# Reading a nanobody interface on a NifU family protein

The target is a NifU family protein from an Actinomycetes bacterium, possibly a single domain of it. The site spans helical surfaces and a neighbouring loop, mixing hydrophobic side chains with glutamates, glutamines and arginines.

Target sequence: MDISDTAQTLVRQFDQMVKRDGGSLSLLGADGEVIRVGYKPGVDPTCDEGSCILPHLELQQLMAETLARRAKNVRVVVELVS

Starting nanobody: QVQLQESGGGLVQSGGSLRLSCAASRNMSRARLFGWYRQAPGNQRELVASIFSSHPTFYVDSVKGRFTISRDIAENTVYLQMNSLNPEDTAVYYCKGYSSYGGTLYDYWGKGTQVTVSS

The predicted pose of the binder on its target:
Amino acid sequence: MDISDTAQTLVRQFDQMVKRDGGSLSLLGADGEVIRVGYKPGVDPTCDEGSCILPHLELQQLMAETLARRAKNVRVVVELVS
Amino acid sequence: QVQLQESGGGLVQSGGSLRLSCAASRNMSRARLFGWYRQAPGNQRELVASIFSSHPTFYVDSVKGRFTISRDIAENTVYLQMNSLNPEDTAVYYCKGYSSYGGTLYDYWGKGTQVTVSS
């Protein structure tokens, strides 16, 4: 398994998800143990105030669980960026 | 005291459809993130689809265009509509809810419902 390709695929998948709300994801780095992701939360004017922003810890857990089937010893760290 | 109850599983022929339901207890009324997971024998449990509030947030590639996650907030129920089923979709399907409090993420699982797709 190529961790760099896996990391890029993972970020692309979830970037599509957060772009709906005007957010974005970027790959900050990846090695054999950790995938680091930058998250800029969006603000969707059609959502309830504050409740439409997916918290970075929940996003981190979703990404980790998506990855677990393919790379069980690799962690995902999601950082808020501006 | 938090409970998730799945229903709607069963045996269906290839090409068929099923609709899974996940009823969340009132203790889950503030949870906004839910997921459907599945586990086939010998495999790890995998995320199939997730929903935040009433907006789908993820589908695994193998189910895109065939499965639809949705939520009825008034009934506090999450659904998974599964169309064009094939034998590789055979698994126990689990509902999961997430709750954040004090900077800590808590998760809650249902008991699972069996889906069997015969050829």
């Amino acid at each position: 398994m190529d961790i760099s390709d896996t990391a890029q695929t993972l970020v692309r998948q979830f970037d599509q998800m957060v772009k709906r709300d005007g957010g974005s994801l970027s790959l900050l780095g990846a090695d054999g143990e950790v995938i680091r992701v930058g998250y800029k939360p969006g603000v969707d004017p059609t959502c309830d105030e504050g409740s439409c922003i997916l918290p970075h810890l929940e996003l981190q857990q979703l990404m980790a669980e998506t990855l677990a089937r393919r790379a069980k010893n690799v962690r995902v760290v999601v950082e808020l960026v501006s | 005291q938090v409970q998730l109850q799945e229903s709607g599983g069963g045996l269906v022929q290839s090409g068929g459809s099923l609709r899974l339901s996940c009823a969340a207890s009132r203790n889950m009324s503030r949870a906004r993130l839910f997921g459907w997971y599945r586990q086939a024998p010998g495999n790890q449990r995998e995320l199939v689809a997730s929903i935040f509030s009433s907006h789908p947030t993820f589908y695994v590639d193998s189910v895109k265009g065939r499965f639809t996650i949705s939520r009825d907030i008034a009934e506090n129920t999450v659904y998974l509509q599964m169309n064009s089923l094939n034998p590789e979709d055979t698994a126990v399907y689990y509902c999961k809810g997430y709750s954040s409090y004090g900077g800590t993420l808590y998760d809650y699982w249902g008991k699972g419902t069996q889906v069997t797709v015969s050829s």

Numbering runs sequentially along each chain rather than by an antibody scheme. Every structure and effect on binding here comes from computation, and none is measured.

At the start, the binder's CDR2 lies against target Phe14, Met17 and the loop from Cys52 to Pro55. CDR3 faces the target helix carrying Glu58, Gln61 and Glu65, and CDR1 reaches both loop and helix. Each design is built from, and compared with, the best so far, called the parent sequence. All mutations are in the binder.

## CDR1 and the surroundings of target Glu58

Arg32→Asn, in CDR1, increases predicted affinity. Arginine rests against target Ser51 and hydrogen bonds to its backbone, and asparagine keeps the bond without the packing. Elsewhere, binder Ser100 settles against target Glu58, and binder Asp107 no longer sits near the like charge of target Glu65. A short polar side chain may make the same bond at less cost in flexibility. This design becomes the parent sequence.

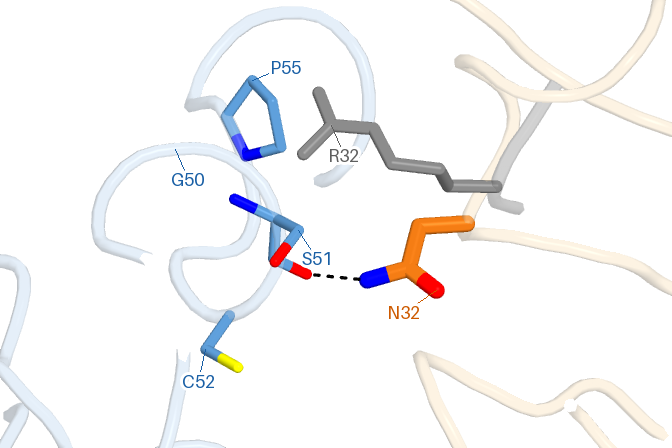
Arg32→Asn beside target Ser51, Cys52 and Pro55, with the old side chain gray, the new one orange and target residues blue. These views use one predicted model apiece and draw its polar contacts as dashes; the text follows the consensus of the predictions, so the two can differ.

With Ser99→Asp in CDR3, predicted affinity is essentially unchanged. Serine only grazes target Glu58, whereas aspartate puts a negative charge near it, and binder Tyr98 stops packing against target Glu65. Any repulsion seems to matter little at this fringe position. Ser99 stays.

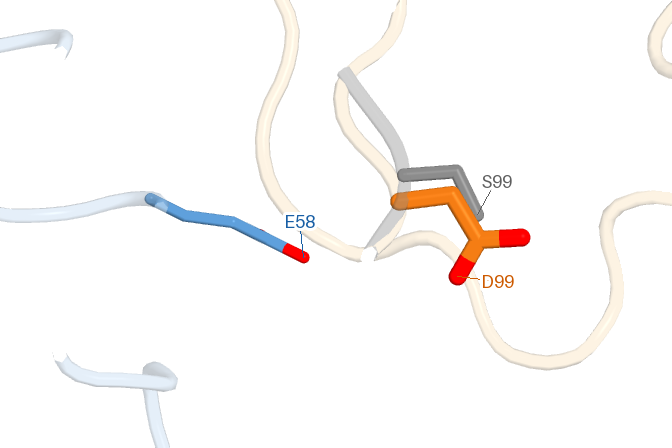
Ser99→Asp next to target Glu58.

Leu33→Tyr decreases predicted affinity sharply. This CDR1 leucine fits among target Leu54, Glu58 and Leu62, while the tyrosine design has no reliable placement on the target. A larger, rigid ring probably cannot fit the same space.

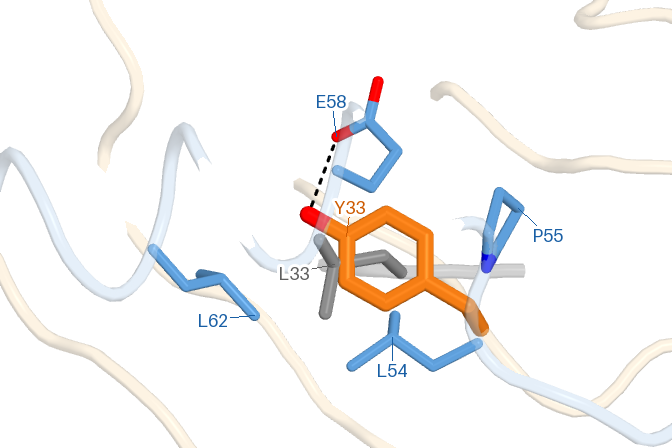
Leu33→Tyr among target Leu54, Pro55, Glu58 and Leu62.

## The aromatic residues and their neighbours

For Phe52→Val + Phe58→Ile, both in CDR2, predicted affinity decreases. In the parent sequence, Phe52 covers target Cys52, Ile53 and Leu54, and Phe58 leans on target Thr66. The new complex is too uncertain to read contacts from. Smaller side chains may leave hydrophobic surface uncovered, but neither mutation can be blamed separately.

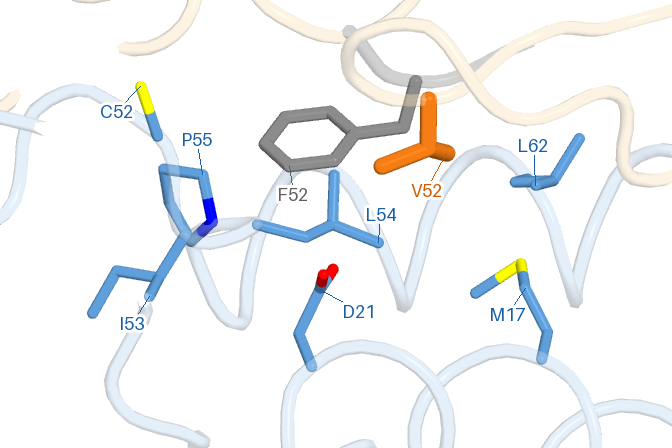
Phe52→Val near target Met17 and the loop from Cys52 to Pro55.

Tyr98→Phe, in CDR3, increases predicted affinity. The ring still lies against target Glu58 and Gln61, but without the hydroxyl it neither touches nor hydrogen bonds to target Glu65. That glutamate has other partners in binder Tyr37 and Lys96, so the extra bond may not repay the cost of taking a hydroxyl out of water. Phe98 joins Asn32 in the parent sequence.

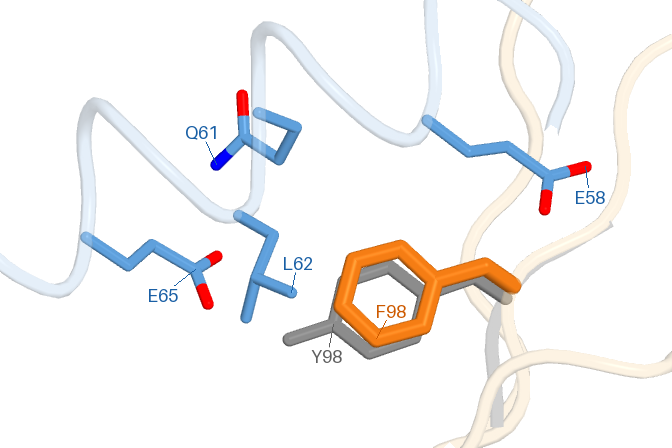
Tyr98→Phe facing target Glu58, Gln61, Leu62 and Glu65.

Pro56→Ser brings a large decrease in predicted affinity. This CDR2 proline has no consistent target contact in the parent sequence, and the variant gives no dependable complex, so contacts do not explain the result. Proline restricts the backbone and may hold CDR2 in shape.

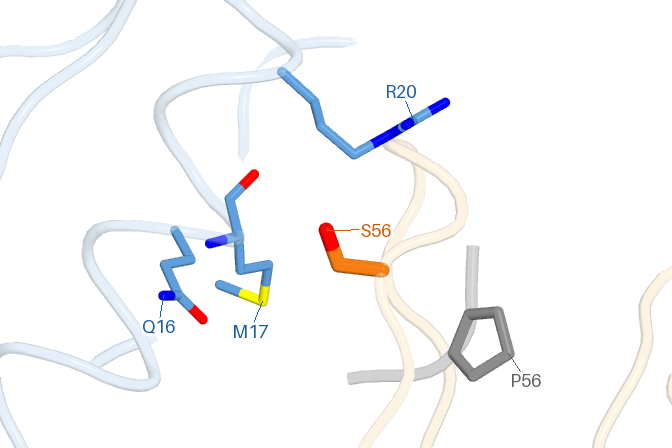
Pro56→Ser laid onto the parent's pose, near target Gln16, Met17 and Arg20.

With Leu33→Phe + Ser100→Tyr, predicted affinity decreases steeply. The pair replaces the leucine nestled by target Leu54 and Leu62, and a CDR3 serine that bonds to target Glu58 through both side chain and backbone. No trustworthy arrangement emerges. Crowding at binder position 33 would fit the earlier tyrosine result, although losing the serine hydroxyl could also contribute.

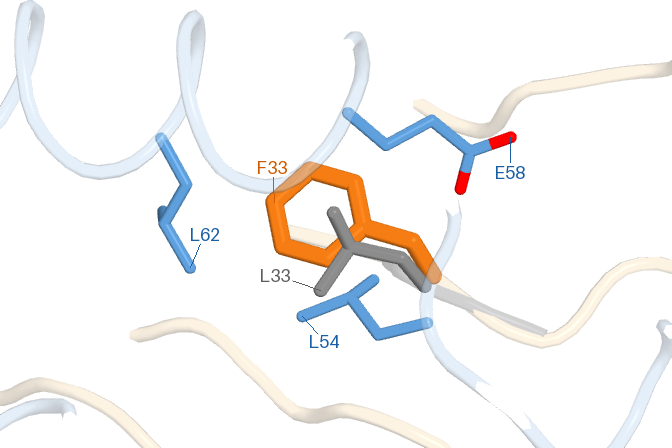
Leu33→Phe laid onto the parent's pose, with target Leu54, Glu58 and Leu62.

## Target Glu65 and the loop around target Ser51

Lys96→Arg, in CDR3, greatly decreases predicted affinity. Both residues form a salt bridge with target Glu65, and the variant even adds packing of binder Phe52 on target Pro55 and binder Leu105 on target Leu57. These contacts do not account for the loss. Perhaps the broad guanidinium group fits less comfortably than lysine's compact amine.

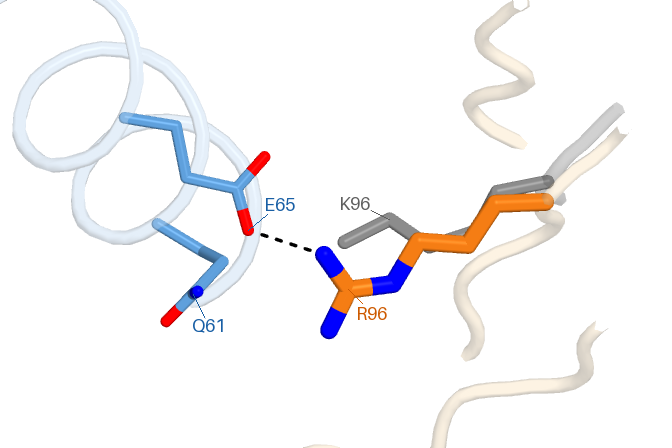
Lys96→Arg beside target Gln61 and Glu65.

After Asn32→Ile, predicted affinity decreases markedly. Asparagine hydrogen bonds to the backbone of target Ser51, as arginine does in the starting design. An isoleucine side chain cannot, and this variant is not placed with any certainty. Together, the three residues suggest that this position needs a hydrogen bond donor.

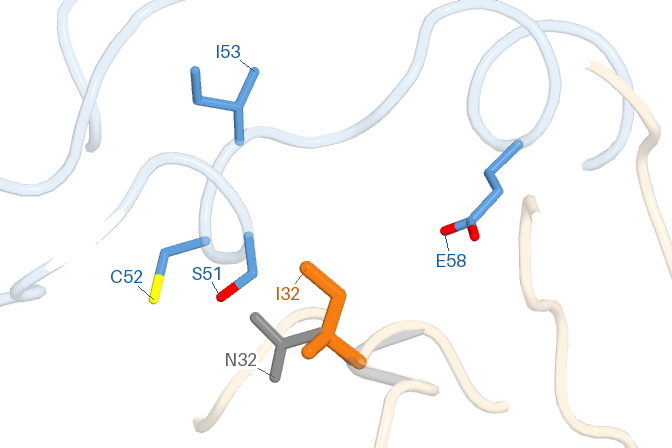
Asn32→Ile near target Ser51, Cys52, Ile53 and Glu58.

Phe52→Pro causes a large decrease in predicted affinity. The ring covering target Cys52, Ile53 and Leu54 is removed, and no clear binding mode remains. Proline offers much less surface and may also distort the CDR2 backbone.

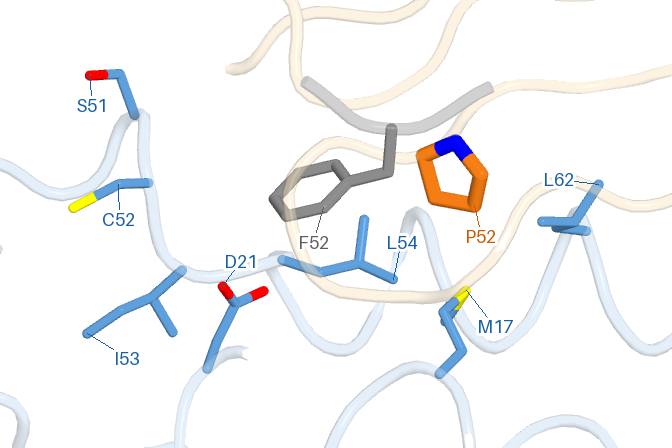
Phe52→Pro laid onto the parent's pose, with target Met17, Cys52, Ile53 and Leu54.

## Around target Gln61 and the adjoining hydrophobic surface

Phe58→Val + Phe98→Thr increases predicted affinity. Binder position 58 trades contact with target Thr66 for the more hydrophobic Phe14 and Leu62. At binder position 98, ring packing on target Glu58 and Gln61 gives way to a hydrogen bond with Gln61, which binder Lys96 now bonds to as well. Binder Phe52 reaches target Pro55 and binder Leu105 reaches target Leu57, while binder Leu33 loses target Leu62.

The smaller side chains plausibly let the surfaces settle together and give the glutamine's amide polar partners. The credit belongs to the pair, and both enter the parent sequence.

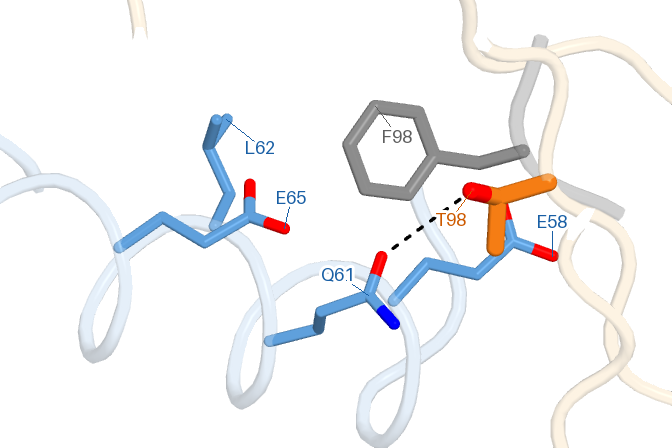
Phe98→Thr facing target Glu58, Gln61, Leu62 and Glu65.

For Phe52→Leu + Leu105→Ile, predicted affinity decreases strongly. In the parent sequence, Phe52 spans the target loop from Cys52 to Pro55, and Leu105 in CDR3 lies across target Leu57, Glu58 and Gln61. The variant's contacts cannot be assigned reliably. Both mutations preserve hydrophobicity, so shape probably matters at one or both positions.

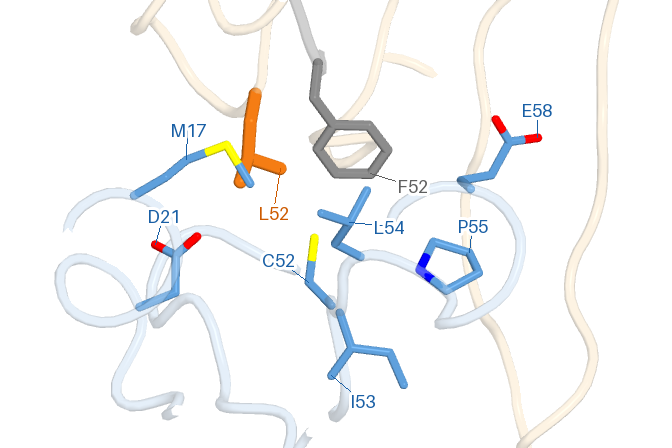
Phe52→Leu beside target Met17, Cys52, Ile53, Leu54 and Pro55.

Thr98→Tyr, which restores the starting residue, decreases predicted affinity by a wide margin. Tyrosine again packs against target Glu58, Gln61 and Glu65 and bonds to Glu65. However, target Gln61 loses its hydrogen bonds to binder positions 96, 98 and 107, and binder Phe52 slips off target Pro55. The ring appears to disrupt a polar network that is worth more than the added packing.

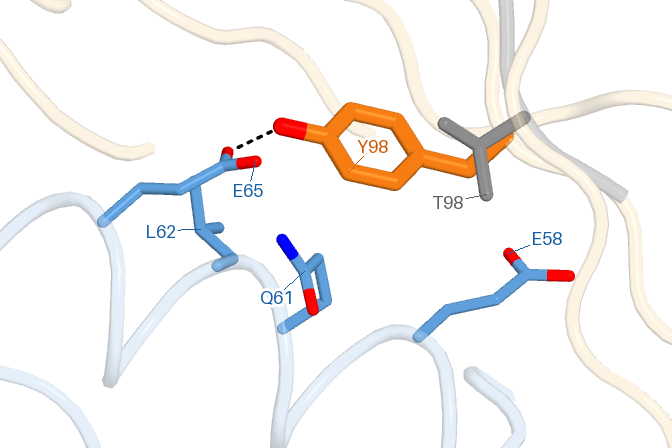
Thr98→Tyr with target Glu58, Gln61, Leu62 and Glu65.

## The rim of the site along CDR3 and CDR2

Ser99→Ala leaves predicted affinity about level. Either residue only brushes target Glu58, so the hydroxyl seems dispensable, consistent with the tolerance for aspartate here. The parent sequence keeps serine.

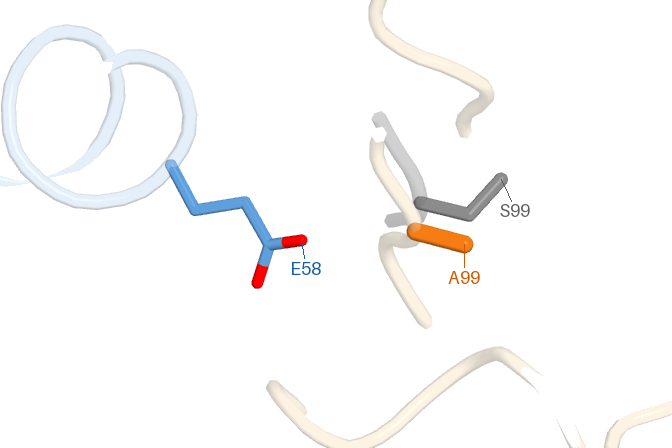
Ser99→Ala next to target Glu58.

With Thr57→Gly + Thr104→Val, predicted affinity decreases. Glycine gives up the CDR2 threonine's packing on target Met17, while position 104 in CDR3 hardly reaches target Leu57 with either residue. Binder Val58 loses target Leu62, and binder Lys96 loses its bond to target Gln61. New contacts from binder Leu47, Ser50 and His55 to target Glu65, Leu62 and Asp21, respectively, do not compensate. A looser CDR2 is a plausible cause, though the mutations are not tested apart.

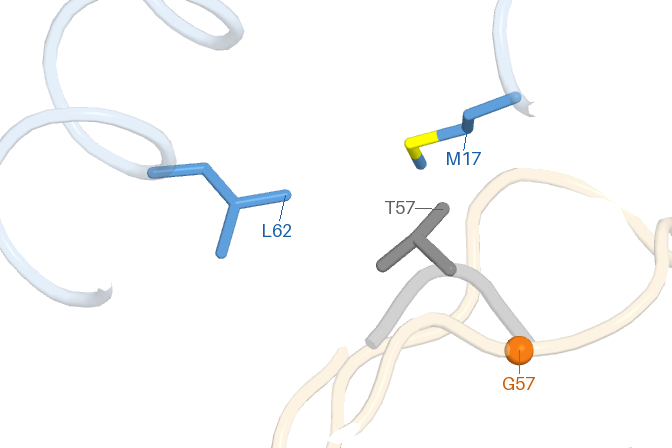
Thr57→Gly near target Met17 and Leu62.

Thr98→Phe + Ser99→Arg also decreases predicted affinity. Arginine, like serine, scarcely meets target Glu58. Phenylalanine lies against target Glu58 and Gln61, but the hydrogen bonds to Gln61 disappear, as does binder Phe52's contact with target Pro55. The resemblance to the tyrosine design points to the ring, without ruling out a cost from arginine.

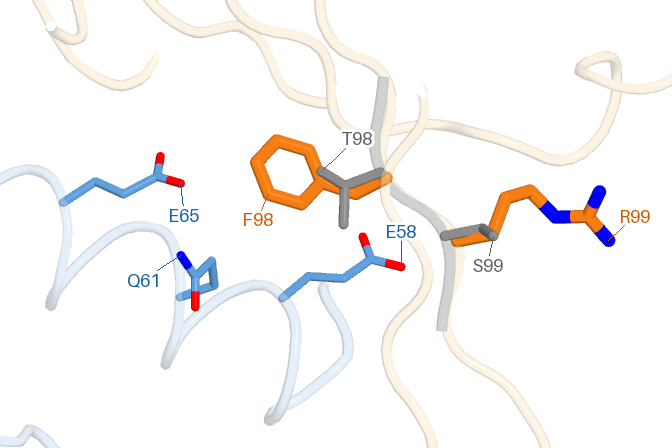
Thr98→Phe + Ser99→Arg facing target Glu58, Gln61 and Glu65.

## CDR2 between target Arg20, Leu62 and the loop

His55→Ile produces a steep decrease in predicted affinity. The histidine makes only marginal contact with target Arg20 in the parent sequence, and the variant has no well-defined position on the target. So slight a contact does not explain the loss. A beta-branched, hydrophobic residue may suit this part of CDR2 poorly.

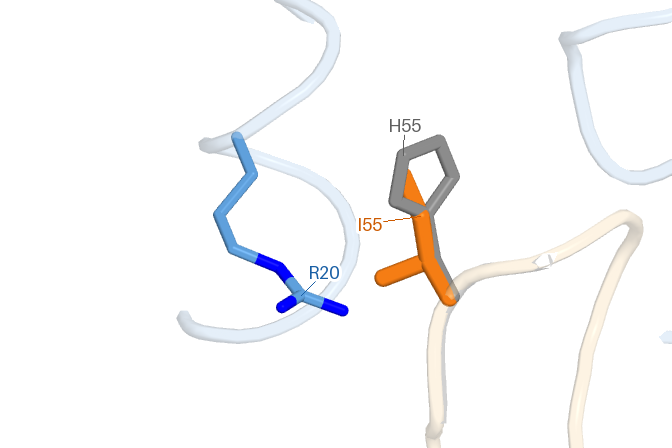
His55→Ile laid onto the parent's pose, beside target Arg20.

With Ser50→Tyr, predicted affinity decreases greatly. Serine only skims target Leu62, whereas tyrosine packs against it, but the nanobody shifts. Binder Phe52 loses target Pro55, binder Val58 loses target Leu62, and binder Lys96 no longer bonds to target Gln61. The ring seems to act as a wedge, gaining its own contact at the expense of others.

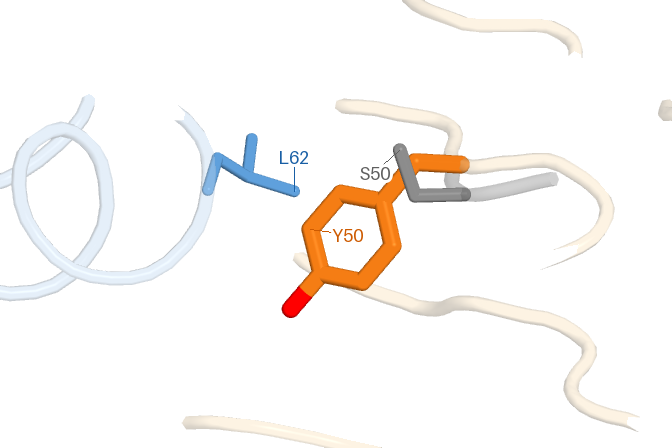
Ser50→Tyr beside target Leu62.

Phe52→Leu + Ser99→Thr decreases predicted affinity sharply. The pair alters the ring covering the target loop and a serine at the edge of target Glu58, and the modelled complex is unreliable. Since binder position 99 tolerates aspartate and alanine, losing the ring is the likelier cause, although Leu52 is never tested alone.

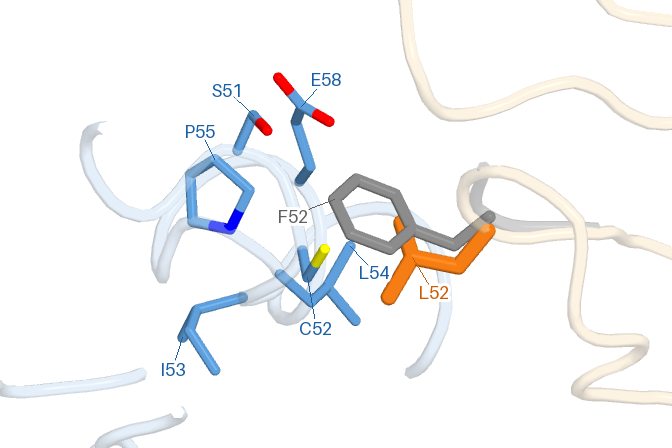
Phe52→Leu laid onto the parent's pose, with target Ser51 through Pro55 and Glu58.

## What this target wants from a binder

The best design is Arg32→Asn + Phe58→Val + Tyr98→Thr. Its predicted affinity is far higher than the starting nanobody's, though confidence in the modelled interface is only moderate.

Final sequence: QVQLQESGGGLVQSGGSLRLSCAASRNMSRANLFGWYRQAPGNQRELVASIFSSHPTVYVDSVKGRFTISRDIAENTVYLQMNSLNPEDTAVYYCKGTSSYGGTLYDYWGKGTQVTVSS

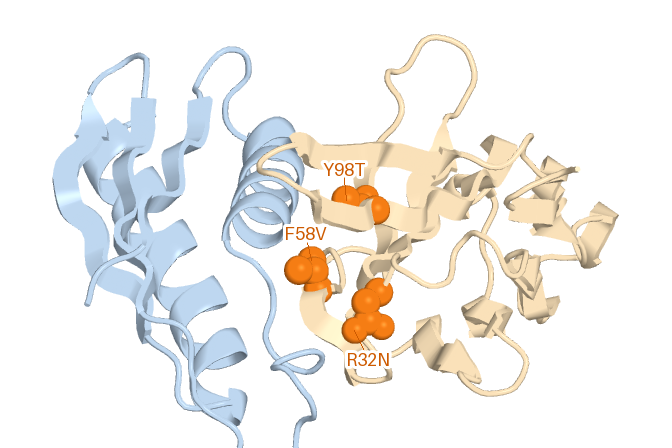
The whole final complex, with the target pale blue, the binder pale orange and side chains that differ from the start as orange spheres.

Along the target loop, the predictions favor a short hydrogen bond donor at binder position 32 for the backbone of target Ser51, and phenylalanine at binder position 52 to cover target Cys52 through Pro55. On the neighbouring surface they favor modest side chains: binder Leu33 against target Glu58, binder Thr57 on target Met17, and binder Val58 on target Phe14 and Leu62, although valine's own contribution is not isolated.

On the polar helix, predicted affinity is highest with a hydrogen bond network. Binder Thr98, Lys96 and Asp107 share target Gln61, binder Ser100 holds target Glu58, and binder Leu105 packs alongside. Target Glu65 pairs with binder Lys96 and Tyr37, and target Arg69 with binder Glu46, though those framework residues are never varied.

The predictions argue against aromatic rings at binder positions 33, 50 and 98, arginine at 96, and isoleucine at 32. They also favor keeping binder His55 and Pro56, which seem to matter more than their sparse contacts suggest. Binder position 99 accepts small replacements, with no predicted gain.